Scientist: The target is a metal-dependent hydrolase of beta-lactamase superfamily II, from Microbacteriaceae: MLVRSAGRVALVDTGPLPEPLGACLDTLGIGRIDLLVLSHFDLDHVGGTEAVIGRVDRAIVGPASDAADDRLLADLAAGGAVVERVSRGDSGVLGELRFTVLWPRARLGTVEPGNDASVALEFAGAGDCASGCLGSLFLGDLGEQSQALMLAAGPVSPVDVVKVSHHGSADQLPRLYERASATVGLIGVGADNDYGHPTDELLDLLAGVGTTVWRTDTDGLILVSPAAADEGVRVWSER

The starting design is an 80-residue minibinder: MEPLTFDTARGRLTAEPVDDDRYRVRRADGSVLAHLRDEDGEIRYFFEDDPDGRNHALIAVGAHAPLPLDAIRRLLRFLM

Co-folded model of the target and the binder:
């Protein structure tokens, strides 16, 4: 998933395969990644990383758990990326946006590396938004319990866009999506969706909170931008 | 290829060649809207220039490339 602000580009996870990611970047004319975010090290989130090795300035990551994770991070670093492990409270700049890491905590406690330690982050306008700013929330694969722990650690601000957790599984905290109050919900779904995601239960939840859903399996490539004349959100889709 | 024009509700767009495989899309006032590349019949959109210093705030998800021509036309109207 790509975020662009004032000519700066963040990539939030890579998908499972480098070729589809490379094709998307070519379609969008993107050569450099200013910020790579790897929410966690499951193959469907990091499998595309090869497509961007040598093209990344900065990578922020959650806790690594095995030698394959360490090799991936070493490959990014060898390609010239500054690789940093991040935790709740860490922040930075992307163009006219500030990002803030909402999860995991620096000390995991009983939380294991993986889905429950996904890097969740928020982008928000950082002062003057001359080009327009989109508020956005990225949840990785946090389930209901991890979403509750994140929300207990501090508030979630209203956003324009939410990237729905875990490909639209039913394992969601309704109150998180109520607090986010997103106008747009984005769901990354493979064309051969064998898992029944997004579930009707999740779609009903999002509709109930006023979030309009776009899905990659039915809509194809989806673009979201600020409204030019007024506050708000515009959506374009390939299909 | 020759420059192409088409009318939209927000004005006329012109796609002009800038080299063998690149096209510049301009608004009626001459400002640049977008750049396109034709790679062996595959059309690509570029983010290279923001002609108005505006709206680099874009969120994108999906893995489809190249885009069908009708999708490119709808994309250009969206960017206007």
């Amino acid at each position: 998933m790509l975020v662009r602000s004032a000519g700066r580009v963040a990539l939030v996870d890579t998908g499972p395969l480098p070729e589809p990611l490379g094709a998307c970047l070519d379609t969008l004319g993107i050569g450099r990644i200013d910020l790579l975010v790897l929410s966690h090290f499951d193959l469907d989130h990091v499998g595309g990383t090869e497509a961007v090795i040598g093209r990344v300035d900065r990578a922020i990551v959650g806790p690594a758990s095995d030698a394959a994770d360490d090799r991936l991070l070493a490959d990014l670093a060898a390609g010239g990326a500054v690789v940093e492990r991040v935790s709740r409270g860490d922040s930075g700049v992307l163009g006219e946006l500030r990002f803030t890491v909402l999860w995991p905590r620096a000390r995991l406690g009983t939380v294991e590396p993986g889905n429950d330690a996904s890097v969740a982050l928020e982008f928000a306008g950082a002062g003057d938004c001359a080009s327009g700013c989109l508020g956005s929330l990225f949840l990785g694969d946090l389930g209901e319990q991890s979403q509750a722990l994140m929300l207990a650690a501090g508030p979630v601000s209203p956003v324009d866009v939410v990237k729905v957790s875990h490909h639209g599984s039913a394992d969601q905290l309704p109150r998180l999506y109520e607090r986010a109050s997103a106008t747009v919900g984005l769901i990354g779904v493979g064309a051969d969706n064998d898992y029944g995601h997004p579930t009707d239960e999740l779609l009903d939840l999002l509709a109930g909170v006023g979030t309009t859903v776009w899905r990659t399996d039915t809509d194809g490539l989806i673009l979201v931008s600020p409204a030019a004349a007024d506050e708000g959100v515009r959506v374009w889709s390939e299909r | 290829m020759e420059p192409l024009t088409f009318d939209t509700a927000r004005g006329r767009l012109t796609a002009e060649p800038v080299d063998d495989d690149r096209y510049r899309v301009r608004r009626a006032d001459g400002s640049v809207l977008a750049h396109l590349r034709d790679e062996d019949g595959e059309i690509r959109y570029f983010f290279e220039d923001d002609p108005d210093g505006r709206n680099h705030a874009l969120i994108a998800v999906g893995a489809h490339a190249p885009l069908p021509l009708d999708a490119i036309r709808r994309l250009l109207r969206f960017l206007m």

How does it sit?

Colleague: The structures, and every verdict on whether binding rises, falls or holds, are computed rather than measured. The binder's strand from Leu58 to Val61 makes backbone hydrogen bonds with target Leu2 and Arg4 on one side and Ile222 and Val224 on the other. Binder Phe47 lies against target Arg4 and Leu28, while the binder's Leu67, Leu75 and Phe78 gather around target Trp236.

Scientist: The first trial changes alanine 57 to aspartate. This binder loop residue touches target Pro226 and bonds to Arg4's backbone. Would you keep the variant or drop it?

Colleague: Keep it; predicted binding improves, making it the parent sequence. Asp57 hydrogen-bonds to target Ser5, Ser131 and the Ala6 backbone, so its carboxylate probably engages polar groups that a methyl cannot.

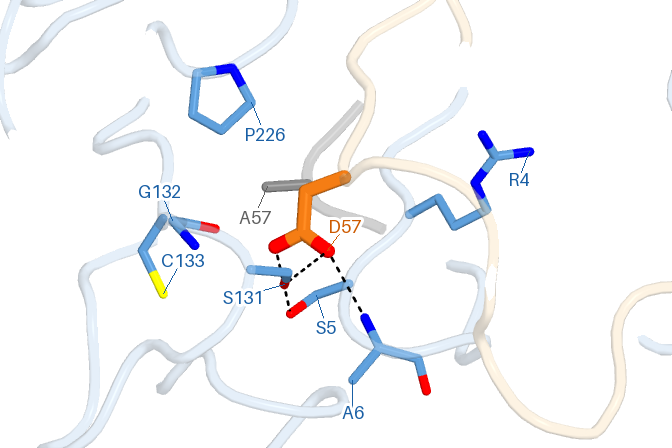
Alanine 57 to aspartate near target Ser5, Ala6 and Ser131, with the old side chain gray, the new one orange and target residues blue. Dashes in these pictures mark polar contacts in a single prediction; the discussion ignores those that don't recur across predictions.

Scientist: Binder Leu67, in a loop, rests on target Glu238. Is leucine 67 to isoleucine likely to reinforce the interaction?

Colleague: No, it is predicted to undermine it severely. Ile67 only grazes target Leu221 and Trp236; branching nearer the backbone may spoil the fit.

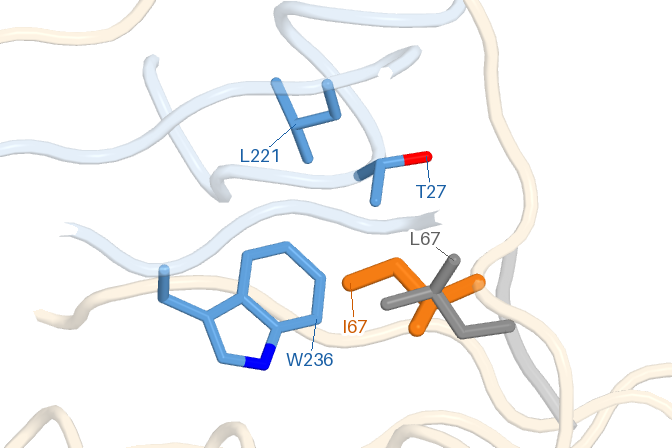
Leucine 67 to isoleucine near target Leu221 and Trp236, with the old binder overlaid on the new pose.

Scientist: Leu75, on the binder's helix, contacts target Trp236. After leucine 75 to glutamine, does the binder attach better?

Colleague: No, it is predicted to attach far less well, and has no reliable placement. A polar amide probably suits this hydrophobic contact poorly.

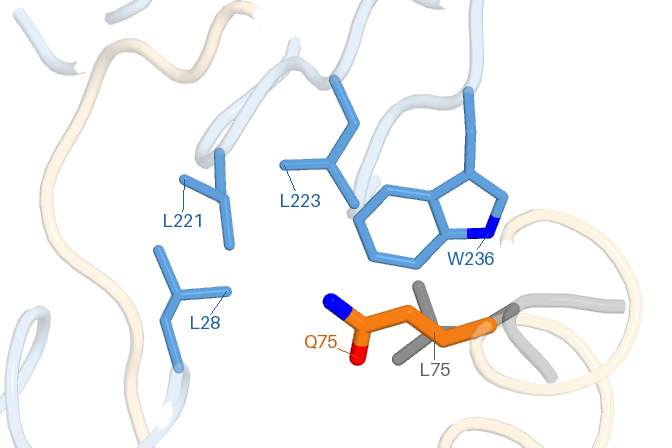
Leucine 75 to glutamine near target Leu223 and Trp236.

Scientist: On that helix, Ala71 brushes target Trp236. How does alanine 71 to valine compare with the parent sequence?

Colleague: Its predicted affinity falls short. Val71 makes fuller contact with Trp236, so the local contacts don't explain the loss.

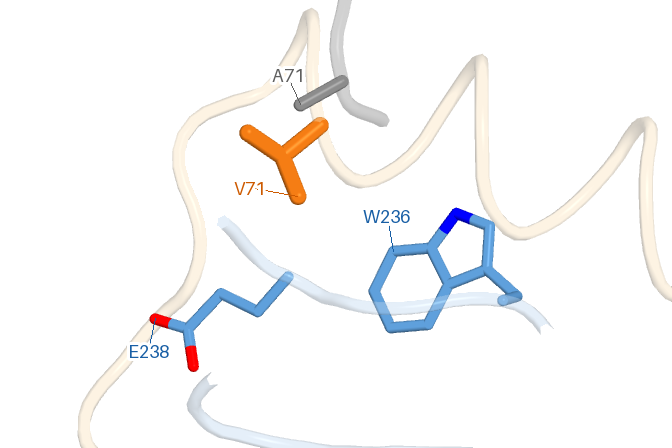
Alanine 71 to valine beside target Trp236 and Glu238.

Scientist: The binder's strand residue Ile59 nestles among target Met1, Val3, Leu134 and Val161. What's isoleucine 59 to tryptophan likely to do to binding?

Colleague: Diminish it, by prediction. Trp59 reaches target Leu97 and hydrogen-bonds to Ser136 but loses Val161. The large ring may fit this hydrophobic patch less well.

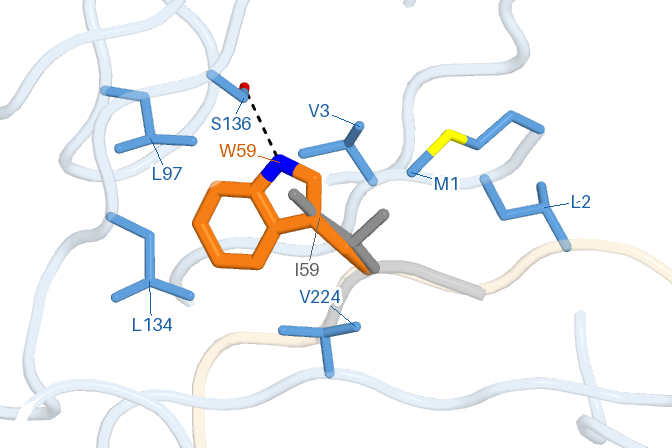
Isoleucine 59 to tryptophan among target Val3, Leu97, Leu134 and Ser136.

Scientist: Next come phenylalanine 47 to alanine and arginine 77 to glutamate. In the parent sequence, strand residue Phe47 skims target Asp26 and Thr27, and helical Arg77 has no steady partner. Keep or drop?

Colleague: Keep; computed binding improves, and both mutations carry forward. Ala47 makes a backbone hydrogen bond with target Thr27 and touches Leu28, while Glu77 stays unengaged. A smaller residue may let the strand approach, but neither mutation is tested alone.

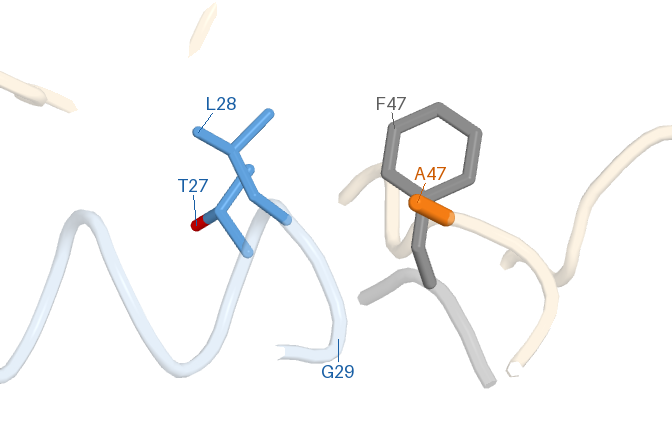
Phenylalanine 47 to alanine beside target Thr27, Leu28 and Gly29.

Scientist: Binder Ile59 holds its hydrophobic patch, and Ala71 now meets target Glu238. Would isoleucine 59 to alanine with alanine 71 to aspartate reinforce the interaction?

Colleague: No, the modelled interaction is badly undermined and the binder shifts. Ala59 has only a backbone bond to target Leu2, and Asp71 hardly reaches Trp236 or Glu238. Lost packing and charge repulsion could both contribute.

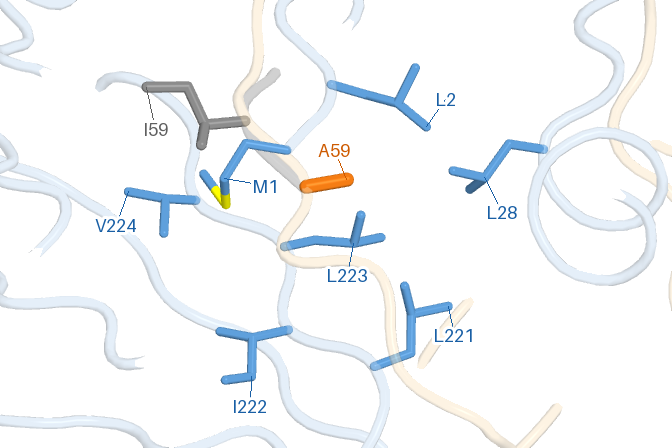
Isoleucine 59 to alanine near target Met1, Leu2 and Val224.

Scientist: Binder Val61 touches target Met1, Leu186 and Thr216; the helix's Arg74 hydrogen-bonds to the backbone of target Ser237 and Glu238. Does the binder attach better after valine 61 to leucine and arginine 74 to phenylalanine?

Colleague: No, predicted attachment is much weaker. Leu61 adds target Lys163, and Phe74 lies against Leu223 and Arg234 through Trp236. The added packing may not repay arginine's lost hydrogen bonds, or leucine may crowd its site.

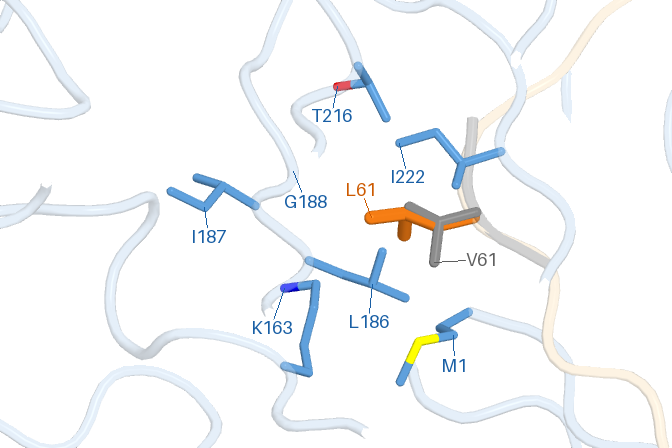
Valine 61 to leucine among target Met1, Lys163, Leu186 and Thr216.

Scientist: Binder strand residue Tyr45 leans on target Thr27, and Val61 sits as before. How does tyrosine 45 to glutamine with valine 61 to alanine compare?

Colleague: It closely matches the parent sequence in predicted affinity and isn't adopted. Gln45 has no steady contact, while Ala61 keeps target Met1 and the backbone bond to Ile222. A new salt bridge from binder Glu48 to target Arg4 may offset lost packing.

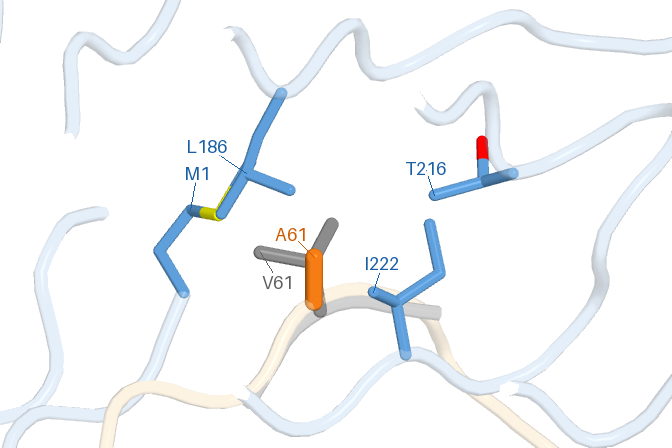
Valine 61 to alanine near target Met1, Leu186 and Ile222.

Scientist: Binder Leu58 lies against target Arg4 and Leu223, and loop residue Ala63 grazes target Leu221 and Glu238. What are leucine 58 to isoleucine and alanine 63 to leucine likely to do?

Colleague: Little to predicted binding, so the parent sequence stays. Ile58 preserves leucine's contacts, and Leu63 reaches target Pro20 without evident benefit.

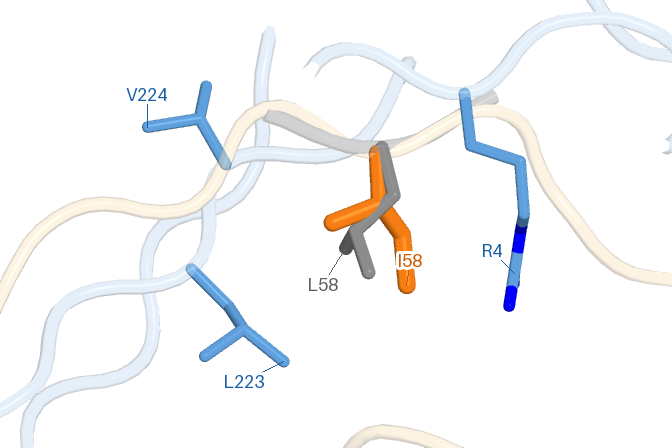
Leucine 58 to isoleucine beside target Arg4 and Leu223.

Scientist: The binder's loop residue His56 bonds through its backbone to target Arg4. Would you keep histidine 56 to methionine?

Colleague: Either way; computed binding hardly shifts, and the parent sequence stands. Met56 adds contact with target Ser225 and retains the backbone bond, which presumably needs no particular side chain.

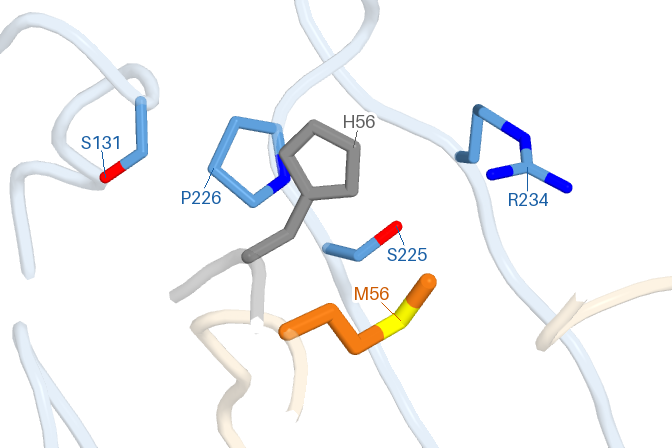
Histidine 56 to methionine near target Ser225 and Pro226.

Scientist: Binder Val61 meets target Met1, Leu186 and Thr216, and Leu75 meets target Trp236. Is the interaction reinforced by valine 61 to alanine with leucine 75 to alanine?

Colleague: No, it is predicted to stay about as is, and neither is carried forward. Ala61 still touches Met1, and Ala75 still touches Trp236. Small nonpolar residues seem tolerable here, though binder Glu48 again bridges to target Arg4 and may compensate.

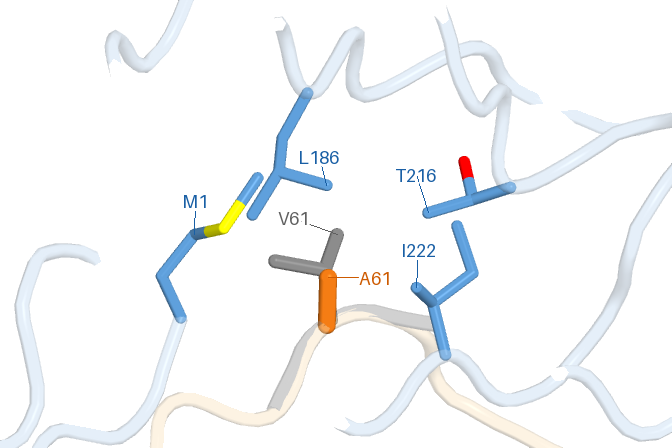
Valine 61 to alanine beside target Met1, Thr216 and Ile222.

Scientist: Binder His56 and Leu58 both make backbone bonds to target Arg4, and the leucine also presses against it. After histidine 56 to serine and leucine 58 to aspartate, does the binder attach better?

Colleague: Yes, it is predicted to, and this becomes the parent sequence. Asp58 keeps the backbone bond and adds a salt bridge with Arg4, while Ser56 just brushes target Ser131 and Pro226. Charge pairing is a plausible reason, though the mutations' effects aren't separated.

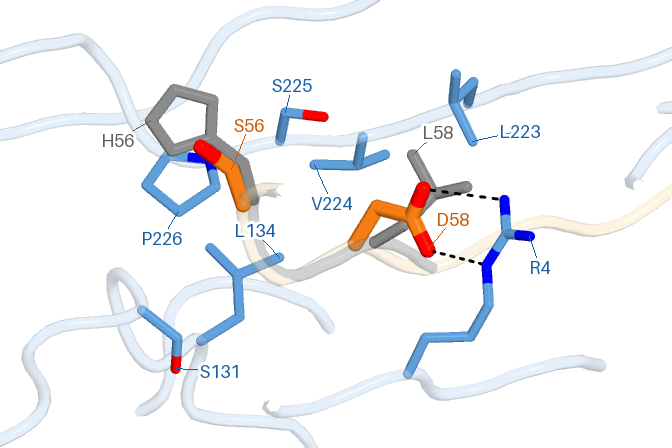
Leucine 58 to aspartate and histidine 56 to serine near target Arg4, Ser131 and Pro226.

Scientist: Asp58 now has that bridge, and the binder's helical Phe78 touches target Leu223, Ser225 and Arg234 through Trp236. How does aspartate 58 to threonine with phenylalanine 78 to asparagine compare?

Colleague: It falls short in predicted affinity. Thr58 keeps only its backbone bond. Asn78 hydrogen-bonds to target Arg234 and touches Trp236 but gives up most of the ring's packing. Either loss could matter.

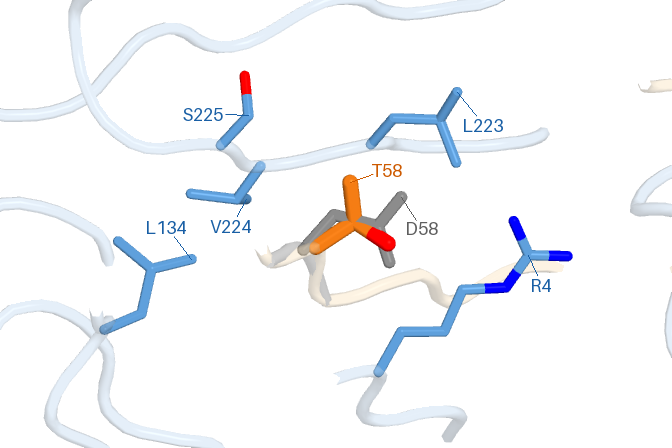
Aspartate 58 to threonine beside target Arg4 and Leu223.

Scientist: Binder Leu75 and Phe78 share target Trp236. What are leucine 75 to isoleucine and phenylalanine 78 to isoleucine likely to do to binding?

Colleague: They are expected to diminish it sharply. No dependable pose emerges; two beta-branched residues may strain the helix or fit poorly around the tryptophan.

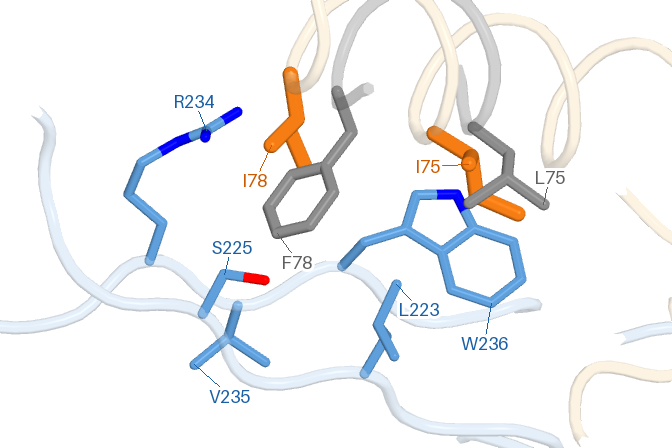
Leucine 75 and phenylalanine 78, each to isoleucine, overlaid on the earlier pose near target Leu223 and Trp236.

Scientist: Binder Ile59 still contacts target Met1, Val3, Leu134 and Val161, and Arg74 holds the backbone of target Ser237 and Glu238. Keep or drop isoleucine 59 to valine with arginine 74 to methionine?

Colleague: Drop it; predicted binding suffers greatly, and the binder's position is uncertain. Valine offers less hydrophobic surface and methionine cannot donate arginine's hydrogen bonds, so both may contribute.

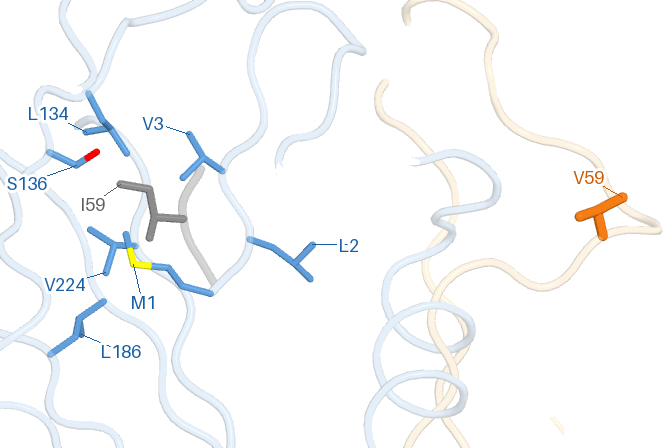
Isoleucine 59 to valine, overlaid on the earlier pose near target Met1, Val3 and Leu134.

Scientist: Binder Val61 now sits among target Met1, Leu186, Thr216 and Ile222, with Ala71 against target Glu238. Would valine 61 to leucine and alanine 71 to tyrosine reinforce the interaction?

Colleague: No, it is predicted to be greatly undermined. There is no trustworthy pose to inspect, so crowding by the larger side chains is only a guess.

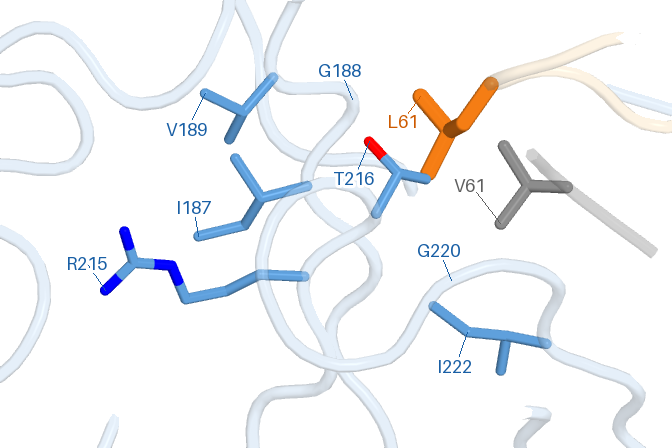
Valine 61 to leucine, overlaid on the earlier pose near target Thr216 and Ile222.

Scientist: Binder loop residue Asp49 skims target Gly29, and Ile59 occupies its usual patch. Does the binder attach better after aspartate 49 to threonine and isoleucine 59 to tryptophan?

Colleague: No, modelled attachment is far poorer. Thr49 still skims Gly29, but the binder shifts and Trp59 has no steady contact. Tryptophan is the likelier cause, since it also hurts alone.

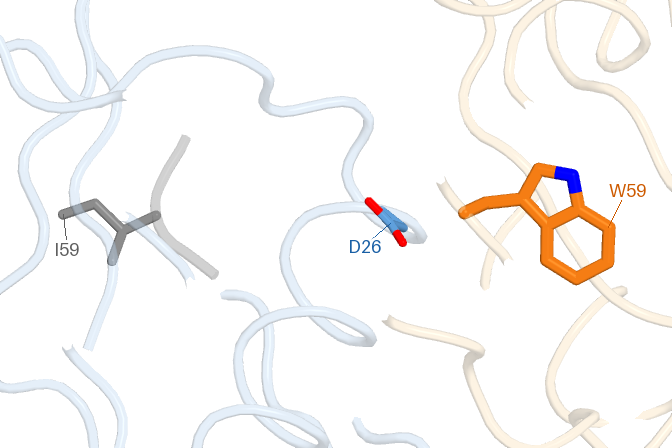
Isoleucine 59 to tryptophan with target Asp26, the old binder overlaid on the new pose.

Scientist: Which design is best overall?

Colleague: The one carrying Ala47, Ser56, Asp57, Asp58 and Glu77. It ranks far above the start, with a confidently predicted interface: MEPLTFDTARGRLTAEPVDDDRYRVRRADGSVLAHLRDEDGEIRYFAEDDPDGRNSDDIAVGAHAPLPLDAIRRLLEFLM

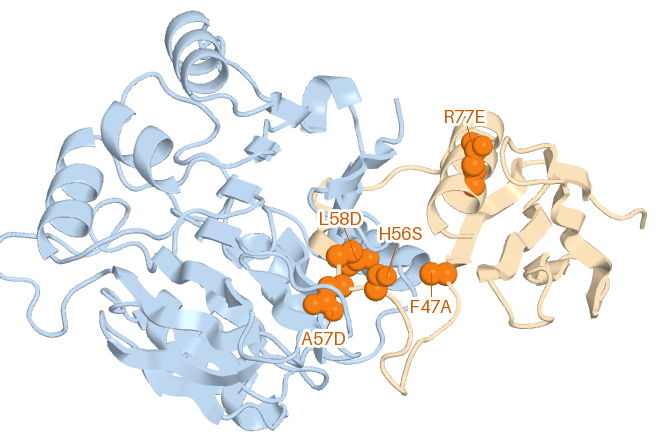
The final complex, with the target pale blue, the binder pale orange and side chains that differ from the start as orange spheres.

Scientist: What does this target want from a binder?

Colleague: The predictions favor a strand at binder positions 58 to 61 that bonds to the target's backbone on both sides, with isoleucine at 59 on the hydrophobic patch and valine, or possibly alanine, at 61. They favor aspartate at 57 for target Ser5 and Ser131. On the evidence of paired mutations, they also favor aspartate at 58 facing target Arg4 and a small residue at 47 beside target Thr27.

Around target Trp236, the preferred binder has Leu67, a small Ala71, a nonpolar residue at 75 and an aromatic Phe78, with Arg74 donating hydrogen bonds to the target's backbone. Avoid tryptophan at 59, isoleucine at 67, valine at 71 and glutamine at 75. Shrinking Ile59, enlarging Val61 and replacing Arg74 or Phe78 also look unfavorable, though each is seen only alongside another mutation.